Nanobody recognition of a Streptomyces LuxR-family protein

The target was a bacterial regulatory protein of the LuxR family from Streptomyces, or possibly one domain of it. The site lay across several helices and their adjoining loops, a surface of mixed hydrophobic and charged side chains. All structures and binding outcomes described here were computed, and none was measured.

Target sequence: MLRSSEEIKTAIVKLLSQGYDDKVVAKRLGISLRTFQPHLADIMRRIGARNRLHAGYLLRDLDISHEKAVEQQER

Starting nanobody: QVKLEESGGGSVQAGGSLRLSCAASGHIPNVASMGWFRQVPGKEREGVARILISFGITWYADSVRDRFTISQDNAKNTVYLQMNSLKLEDTAIYYCTLKRAGSPYSFESGSVWGQGTQVTVSS

Computed backbone of the complex, before any changes:
Amino acid sequence: MLRSSEEIKTAIVKLLSQGYDDKVVAKRLGISLRTFQPHLADIMRRIGARNRLHAGYLLRDLDISHEKAVEQQER
Amino acid sequence: QVKLEESGGGSVQAGGSLRLSCAASGHIPNVASMGWFRQVPGKEREGVARILISFGITWYADSVRDRFTISQDNAKNTVYLQMNSLKLEDTAIYYCTLKRAGSPYSFESGSVWGQGTQVTVSS
């Protein structure tokens, strides 16, 4: 089944928010890194990320299921 | 200055439903997510649901999965929490929260919180 661009981006966001790196995410979705990069760029633009490090922080900070570990660091 | 206005709280019998609303107003740049937390006196505040505004991607606490649904109306800067099959343990003060994208240089995540709305579930 072909996935839409939005479905691919949604899957990328969910996997990245769980802490997987870009290569692992691309592999799990069955797409090349060349195909992955434009999706990531669009994701970064839509969430307001300025670079890849910032994107990682924003996506990780948003996942409520990650909250337990982050709360140990939260002030 | 973003303000959150919560509504829809109240009392309901177990098994019933309620729908909470949270409208964001004021200067609303770069909203990353909105969500709901709840607190029962004597317990830690816990996350209930969150939605990533740009994508509509949702997260839920295990205790509410399949019973609660978070959704958004981007035209009104409003999120909703539809609460079905309510249980006694869902009684709490429910807080709306909004997180902004931080800056690339600080990583500080700014959170805005509503005043809270009481939800009371009775048998």

Residues are numbered sequentially along each chain, without an antibody numbering scheme. Every mutation was made in the nanobody, mostly or wholly within its binding loops, CDR1 to CDR3. Each round was built on and compared with the incumbent, the best design so far. The starting design had no reliably modelled binding position.

1. Ala32 to Leu in CDR1, with Ser109 to Thr in CDR3, was predicted to strengthen binding greatly. A defined complex emerged, in which Leu32 rested against target Ile47 and Leu58, while Thr109 only grazed target Gln73. The longer side chain probably reached a hydrophobic patch that alanine could not, although the mutations were not tested separately. This design became the incumbent.

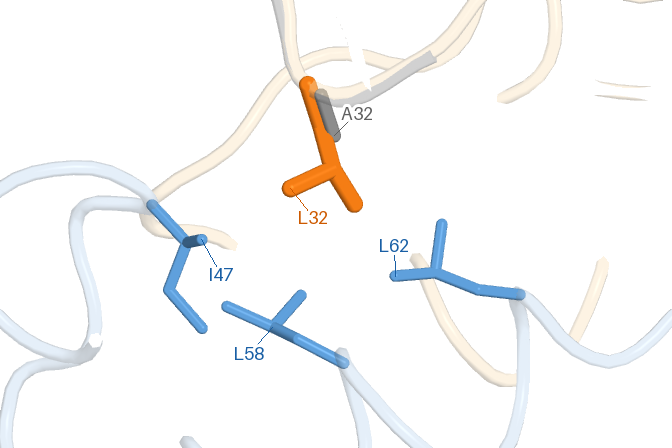
Ala32 to Leu beside target Ile47, Leu58 and Leu62, with the old side chain gray, the new one orange and target residues blue. These views use one predicted model apiece and draw its polar contacts as dashes; some don't hold up in repeat predictions, and the text doesn't count them.

2. Leu32 to Ile, with Phe55 to Tyr in CDR2, was predicted to be severely damaging. Leu32 had lain against target Ile47 and Leu58, and Phe55 against target Lys9, Ile43, Arg46 and Ile47, but the variant could no longer be placed with confidence. Branching nearer the backbone at 32, or a hydroxyl in the largely nonpolar surroundings of 55, may have spoiled the fit. The incumbent stood.

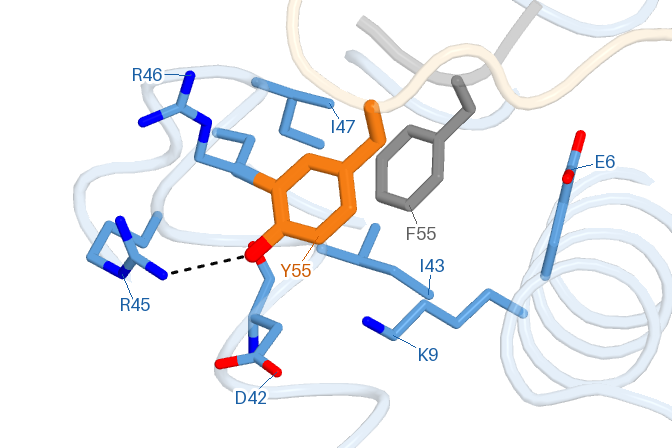
Phe55 to Tyr, with target residues including Lys9, Ile43, Arg46 and Ile47.

3. With Arg50 to Ser and Leu52 to Ile, both in CDR2, the modelled interaction became much weaker. The nanobody's Arg50 had formed a salt bridge with target Glu67, hydrogen-bonded to the Asp61 backbone and leaned on Leu62 and Ile64. Serine bonded to the Leu62 backbone and still met Ile64, but lacked the charge and reach for the bridge. Ile52 kept target Leu62 and lost Ile47. Either loss could have mattered, and the pair was discarded.

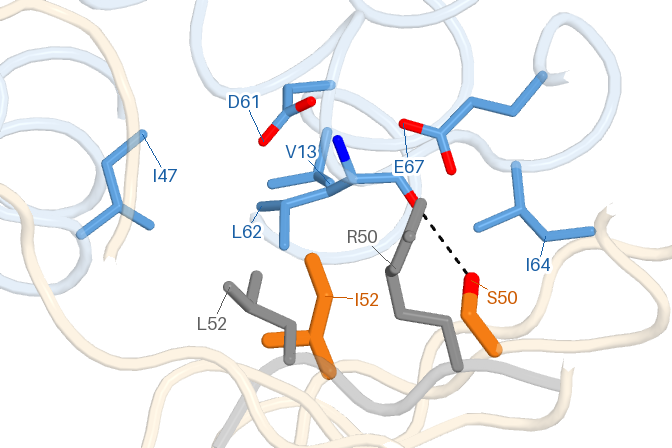
Arg50 to Ser and Leu52 to Ile near target Ile47, Asp61, Leu62, Ile64 and Glu67.

4. Ile57 to Tyr in CDR2, with Gly110 to Gln in CDR3, gave what was expected to be a far weaker binder. Ile57 had fitted against target Thr10, Val13 and Lys14, whereas tyrosine missed Val13. The nanobody shifted, gaining some contacts but parting its Leu32 from target Leu58 and its Leu52 from target Ile47. Position 110 made no lasting contact in either form, so the bulky ring was the likelier cause. Neither mutation was kept.

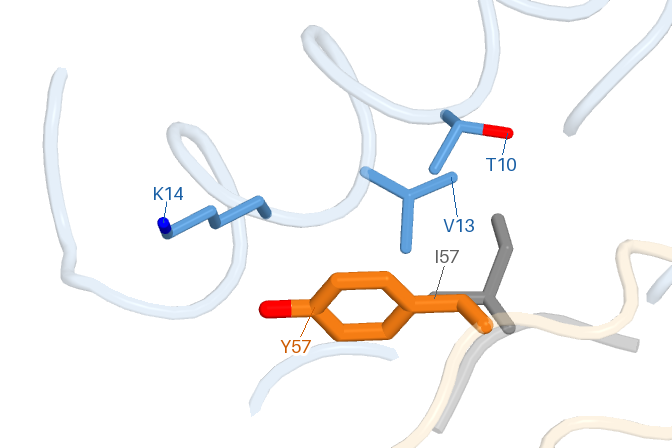
Ile57 to Tyr beside target Thr10, Val13 and Lys14.

5. Ser103 to Asp and Gly110 to Ile, both in CDR3, were predicted to be tolerated, with little net change. Ser103 had brushed target His54, Asp103 brushed target Arg50, and position 110 stayed unengaged. The binding position moved and nanobody Phe107 gained target Leu53 and His54, to no apparent benefit. The incumbent remained.

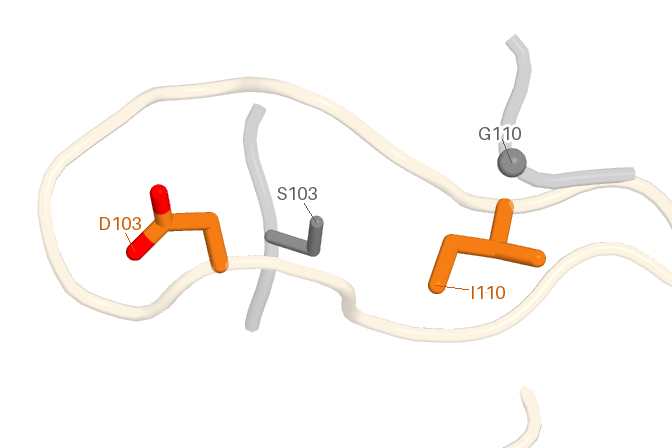
Ser103 to Asp and Gly110 to Ile, with the old binder laid onto the new pose and no target residue near enough to draw.

6. Leu52 to Ile with Ile57 to Phe was predicted to weaken binding sharply. No dependable complex remained. Leu52 had bridged target Ile47 and Leu62, and Ile57 had covered target Thr10, Val13 and Lys14. Both replacements were hydrophobic, which suggested that shape mattered at one or both positions. The variant was dropped.

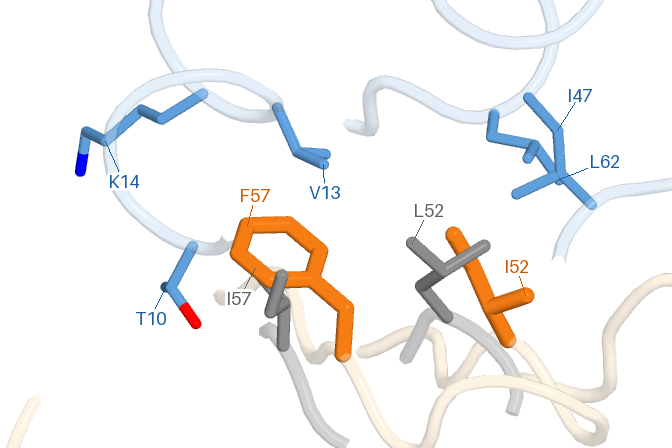
Ile57 to Phe and Leu52 to Ile, with target Thr10, Val13, Lys14, Ile47 and Leu62.

7. Phe55 to Tyr, combined with Gly102 to Ser in CDR3, was predicted to be highly damaging. Tyrosine added a hydrogen bond to target Arg46 but lost Ile47, and the nanobody shifted. Gly102 had bonded through its backbone to target Arg50, while serine merely skimmed target His54. The new bond evidently did not offset the other changes, and the incumbent held.

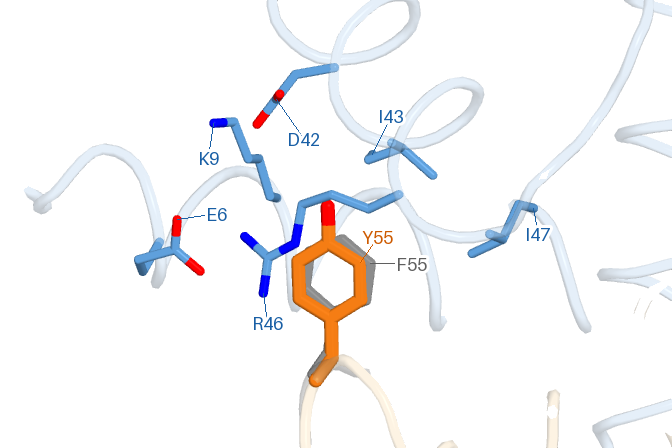
Phe55 to Tyr among target Glu6, Lys9, Asp42, Ile43, Arg46 and Ile47.

8. Ile57 to Leu and Gly102 to Asn made the modelled interaction much weaker. Leucine retained target Thr10 and Val13 but not Lys14, and nanobody Trp59 lost target Asp63. Asn102 still hydrogen-bonded to target Arg50, and nanobody Lys99 gained a salt bridge with target Glu67. These modest changes did not fully explain so large a decline. Both mutations were set aside.

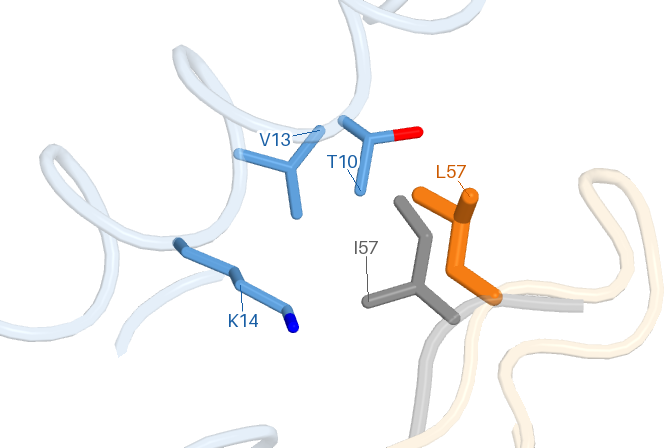
Ile57 to Leu next to target Thr10, Val13 and Lys14.

9. Phe55 to Leu, with Glu108 to Tyr in CDR3, was predicted to be advantageous. Leucine touched less than the ring had, keeping only target Arg46, but neighboring Ser54 gained a hydrogen bond to that residue's backbone. Glu108 had sat near the like-charged target Asp61, whereas tyrosine lay against target Gln72. Nanobody Ser103 and Phe107 also engaged target Arg50 and His54, respectively. Relief of repulsion and better seating of CDR2 were both plausible causes. The pair entered the incumbent.

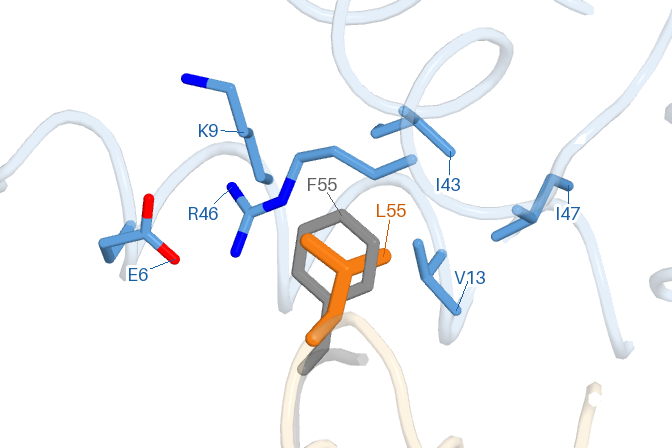
Phe55 to Leu, with target residues including Lys9, Ile43, Arg46 and Ile47.

10. Phe107 to Gly and Ser111 to Thr, both in CDR3, left predicted binding essentially unchanged. Glycine gave up the ring's contacts with target Leu53, His54 and Tyr57, and Thr111 lacked the backbone hydrogen bond that serine had made to target Gln72. These contacts apparently contributed little. With no gain, the incumbent was retained.

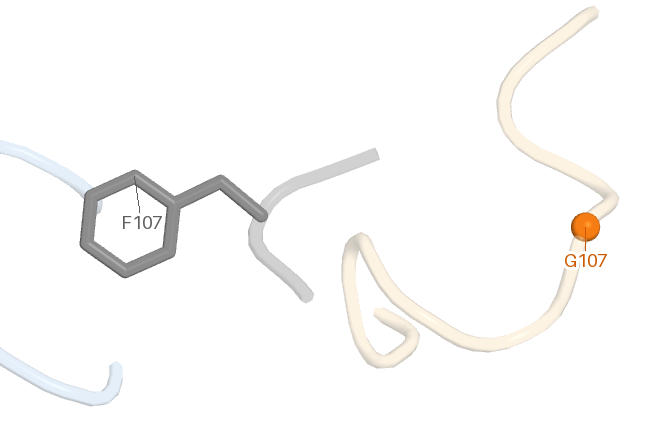
Phe107 to Gly, with the old binder laid onto the new pose and no target residue within drawing range.

11. Lys99 to Arg in CDR3, with Ser111 to Thr, was predicted to be tolerated, without advantage. Arginine formed a salt bridge with target Asp61, where lysine had then had no steady partner, and Thr111 exchanged the backbone bond for glancing contacts around target Gln72. An exposed ion pair often gains little over contact with water, which may have applied here. Neither mutation went forward.

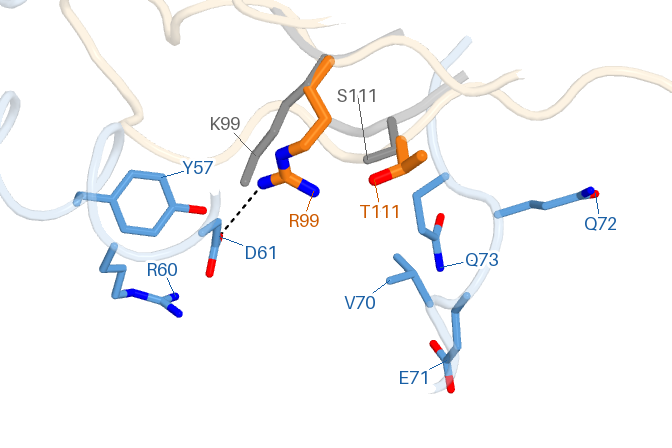
Ser111 to Thr and Lys99 to Arg near target Asp61, Glu71, Gln72 and Gln73.

12. The variant with Phe107 to Gly and Tyr108 to Gly was expected to bind about as well as the incumbent. Removing both rings erased their contacts with target Leu53, His54, Tyr57 and Gln72. This suggested that any benefit at 108 in round 9 had come from removing the acid more than from adding tyrosine. The incumbent was unchanged.

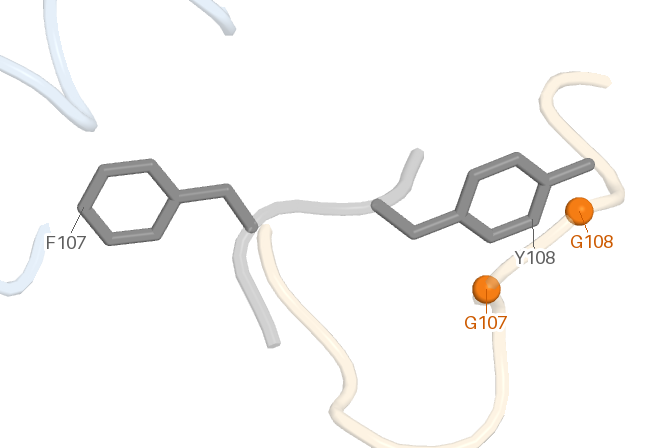
Phe107 to Gly and Tyr108 to Gly, with the old binder laid onto the new pose and no target residue close enough to show.

13. Ile57 to Ser and Trp59 to Lys, both in CDR2, were predicted to weaken binding greatly. Serine scarcely reached the target. Tryptophan had spread across target Val13, Lys14, Leu62, Asp63 and Ile64, of which lysine kept only Leu62. The nanobody shifted, and its Thr58 lost a backbone hydrogen bond to target Lys14. The loss of so much nonpolar surface probably outweighed new contacts at target Asp61, and the pair was rejected.

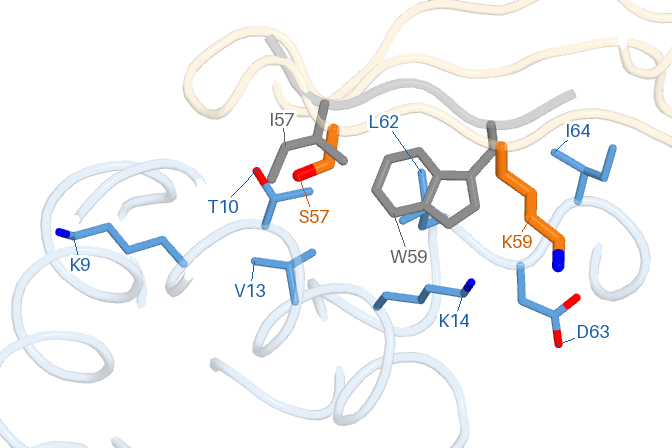
Trp59 to Lys and Ile57 to Ser, with target Thr10, Val13, Lys14, Leu62, Asp63 and Ile64.

14. With Ala101 to Ile and Gly110 to Glu, both in CDR3, the modelled interaction became stronger. Alanine had touched target Leu58 and made a backbone hydrogen bond to His54. Isoleucine lost that bond but lay against both target Gly48 and Leu58. Glu110 had no stable contact where glycine had brushed target Gln72 and Glu74, so fuller packing at 101 was the likelier, though unproven, explanation. This variant became the incumbent.

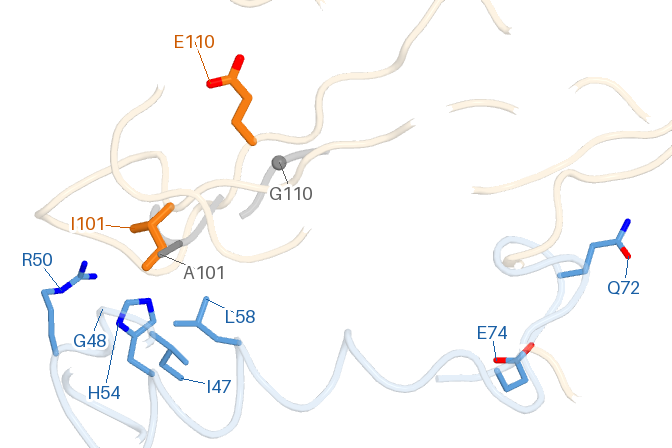
Ala101 to Ile and Gly110 to Glu, with target residues including Gly48, His54, Leu58, Gln72 and Glu74.

15. Leu52 to Tyr, with Tyr105 to Trp in CDR3, was expected to yield a much weaker binder. Tyr52 still met target Ile47 and Leu62, and either ring at 105 only grazed target Arg50. Despite some gains nearby, nanobody Arg50 lost its bond to the target Leu62 backbone, Ile57 lost target Lys14 and Trp59 lost target Val13. The larger residue at 52 may have unsettled its neighbors. The incumbent stayed.

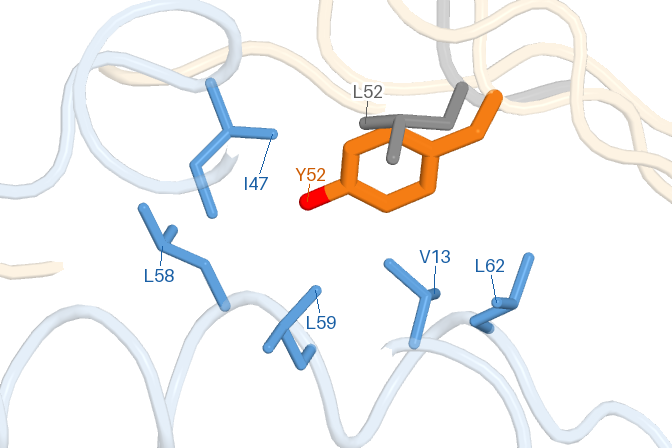
Leu52 to Tyr amid target Val13, Ile47, Leu58, Leu59 and Leu62.

16. Thr58 to Ser in CDR2 and Ser106 to Gly in CDR3 were predicted to be tolerated, with no clear change. Ser58 preserved the backbone hydrogen bond to target Lys14. Positions 103 and 106 lost their backbone bonds to target Arg50, but nanobody Tyr105 formed one, suggesting that CDR3 could satisfy this arginine in several ways. The mutations were not adopted.

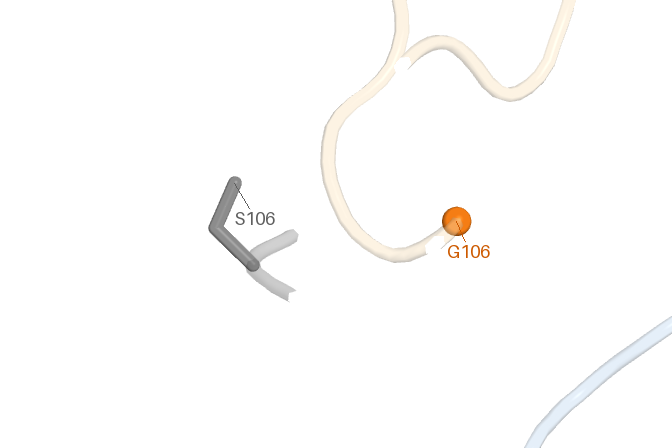
Ser106 to Gly, with the old binder laid onto the new pose and no target residue near enough to appear.

17. Leu52 to Thr with Ile57 to Gly was predicted to be severely damaging. The model no longer settled on a credible complex. Shrinking both side chains presumably uncovered target Ile47 and Leu62 on one side, and Thr10, Val13 and Lys14 on the other. The incumbent was kept.

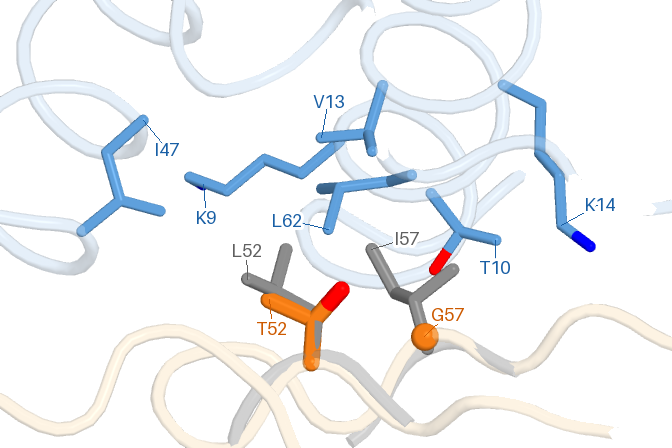
Ile57 to Gly and Leu52 to Thr, with the variant laid onto the earlier design's pose near target Thr10, Val13, Lys14, Ile47 and Leu62.

The best design overall was that of round 14, carrying Ala32 to Leu, Phe55 to Leu, Ala101 to Ile, Glu108 to Tyr, Ser109 to Thr and Gly110 to Glu. It had a confidently modelled interface and was expected to be a far stronger binder than the start.

Final nanobody: QVKLEESGGGSVQAGGSLRLSCAASGHIPNVLSMGWFRQVPGKEREGVARILISLGITWYADSVRDRFTISQDNAKNTVYLQMNSLKLEDTAIYYCTLKRIGSPYSFYTESVWGQGTQVTVSS

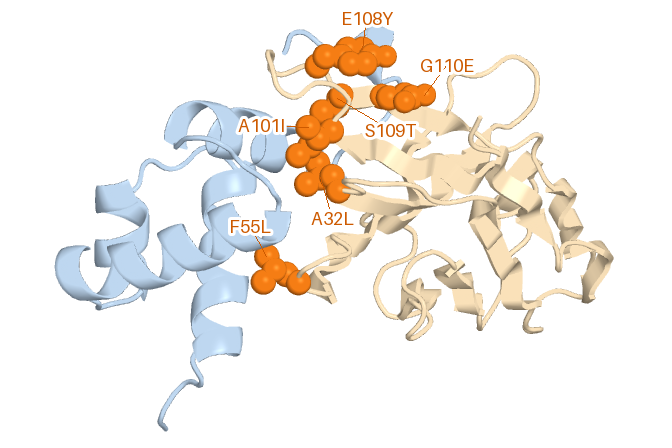
The whole final complex, with the target pale blue, the nanobody pale orange and side chains that differ from the start as orange spheres.

The predictions favored close-fitting aliphatic side chains over the target's hydrophobic patch of Ile47, Leu58 and Leu62, supplied by nanobody Leu32, Leu52 and Ile101. They also favored Leu55 against target Ile43 and Arg46, Ile57 against target Thr10, Val13 and Lys14, and the broad ring of Trp59 reaching from target Val13 to Asp63. The long side chain of nanobody Arg50 appeared well suited to bonding with the target backbone at Asp61 and Leu62. Because mutations came in pairs, these individual assignments remained inferences.

Every variant that altered Leu52 or Ile57, even to an isomer, was predicted to bind far more weakly, as were those with Tyr55 or a replacement for Gly102. An acid at 108, near target Asp61, also seemed best avoided. Much of CDR3 from 103 to 111 was otherwise permissive, including the aromatic rings at 107 and 108. The predictions thus favored preserving the shape of CDR2 and filling the hydrophobic patch over adding polar contacts at its edge.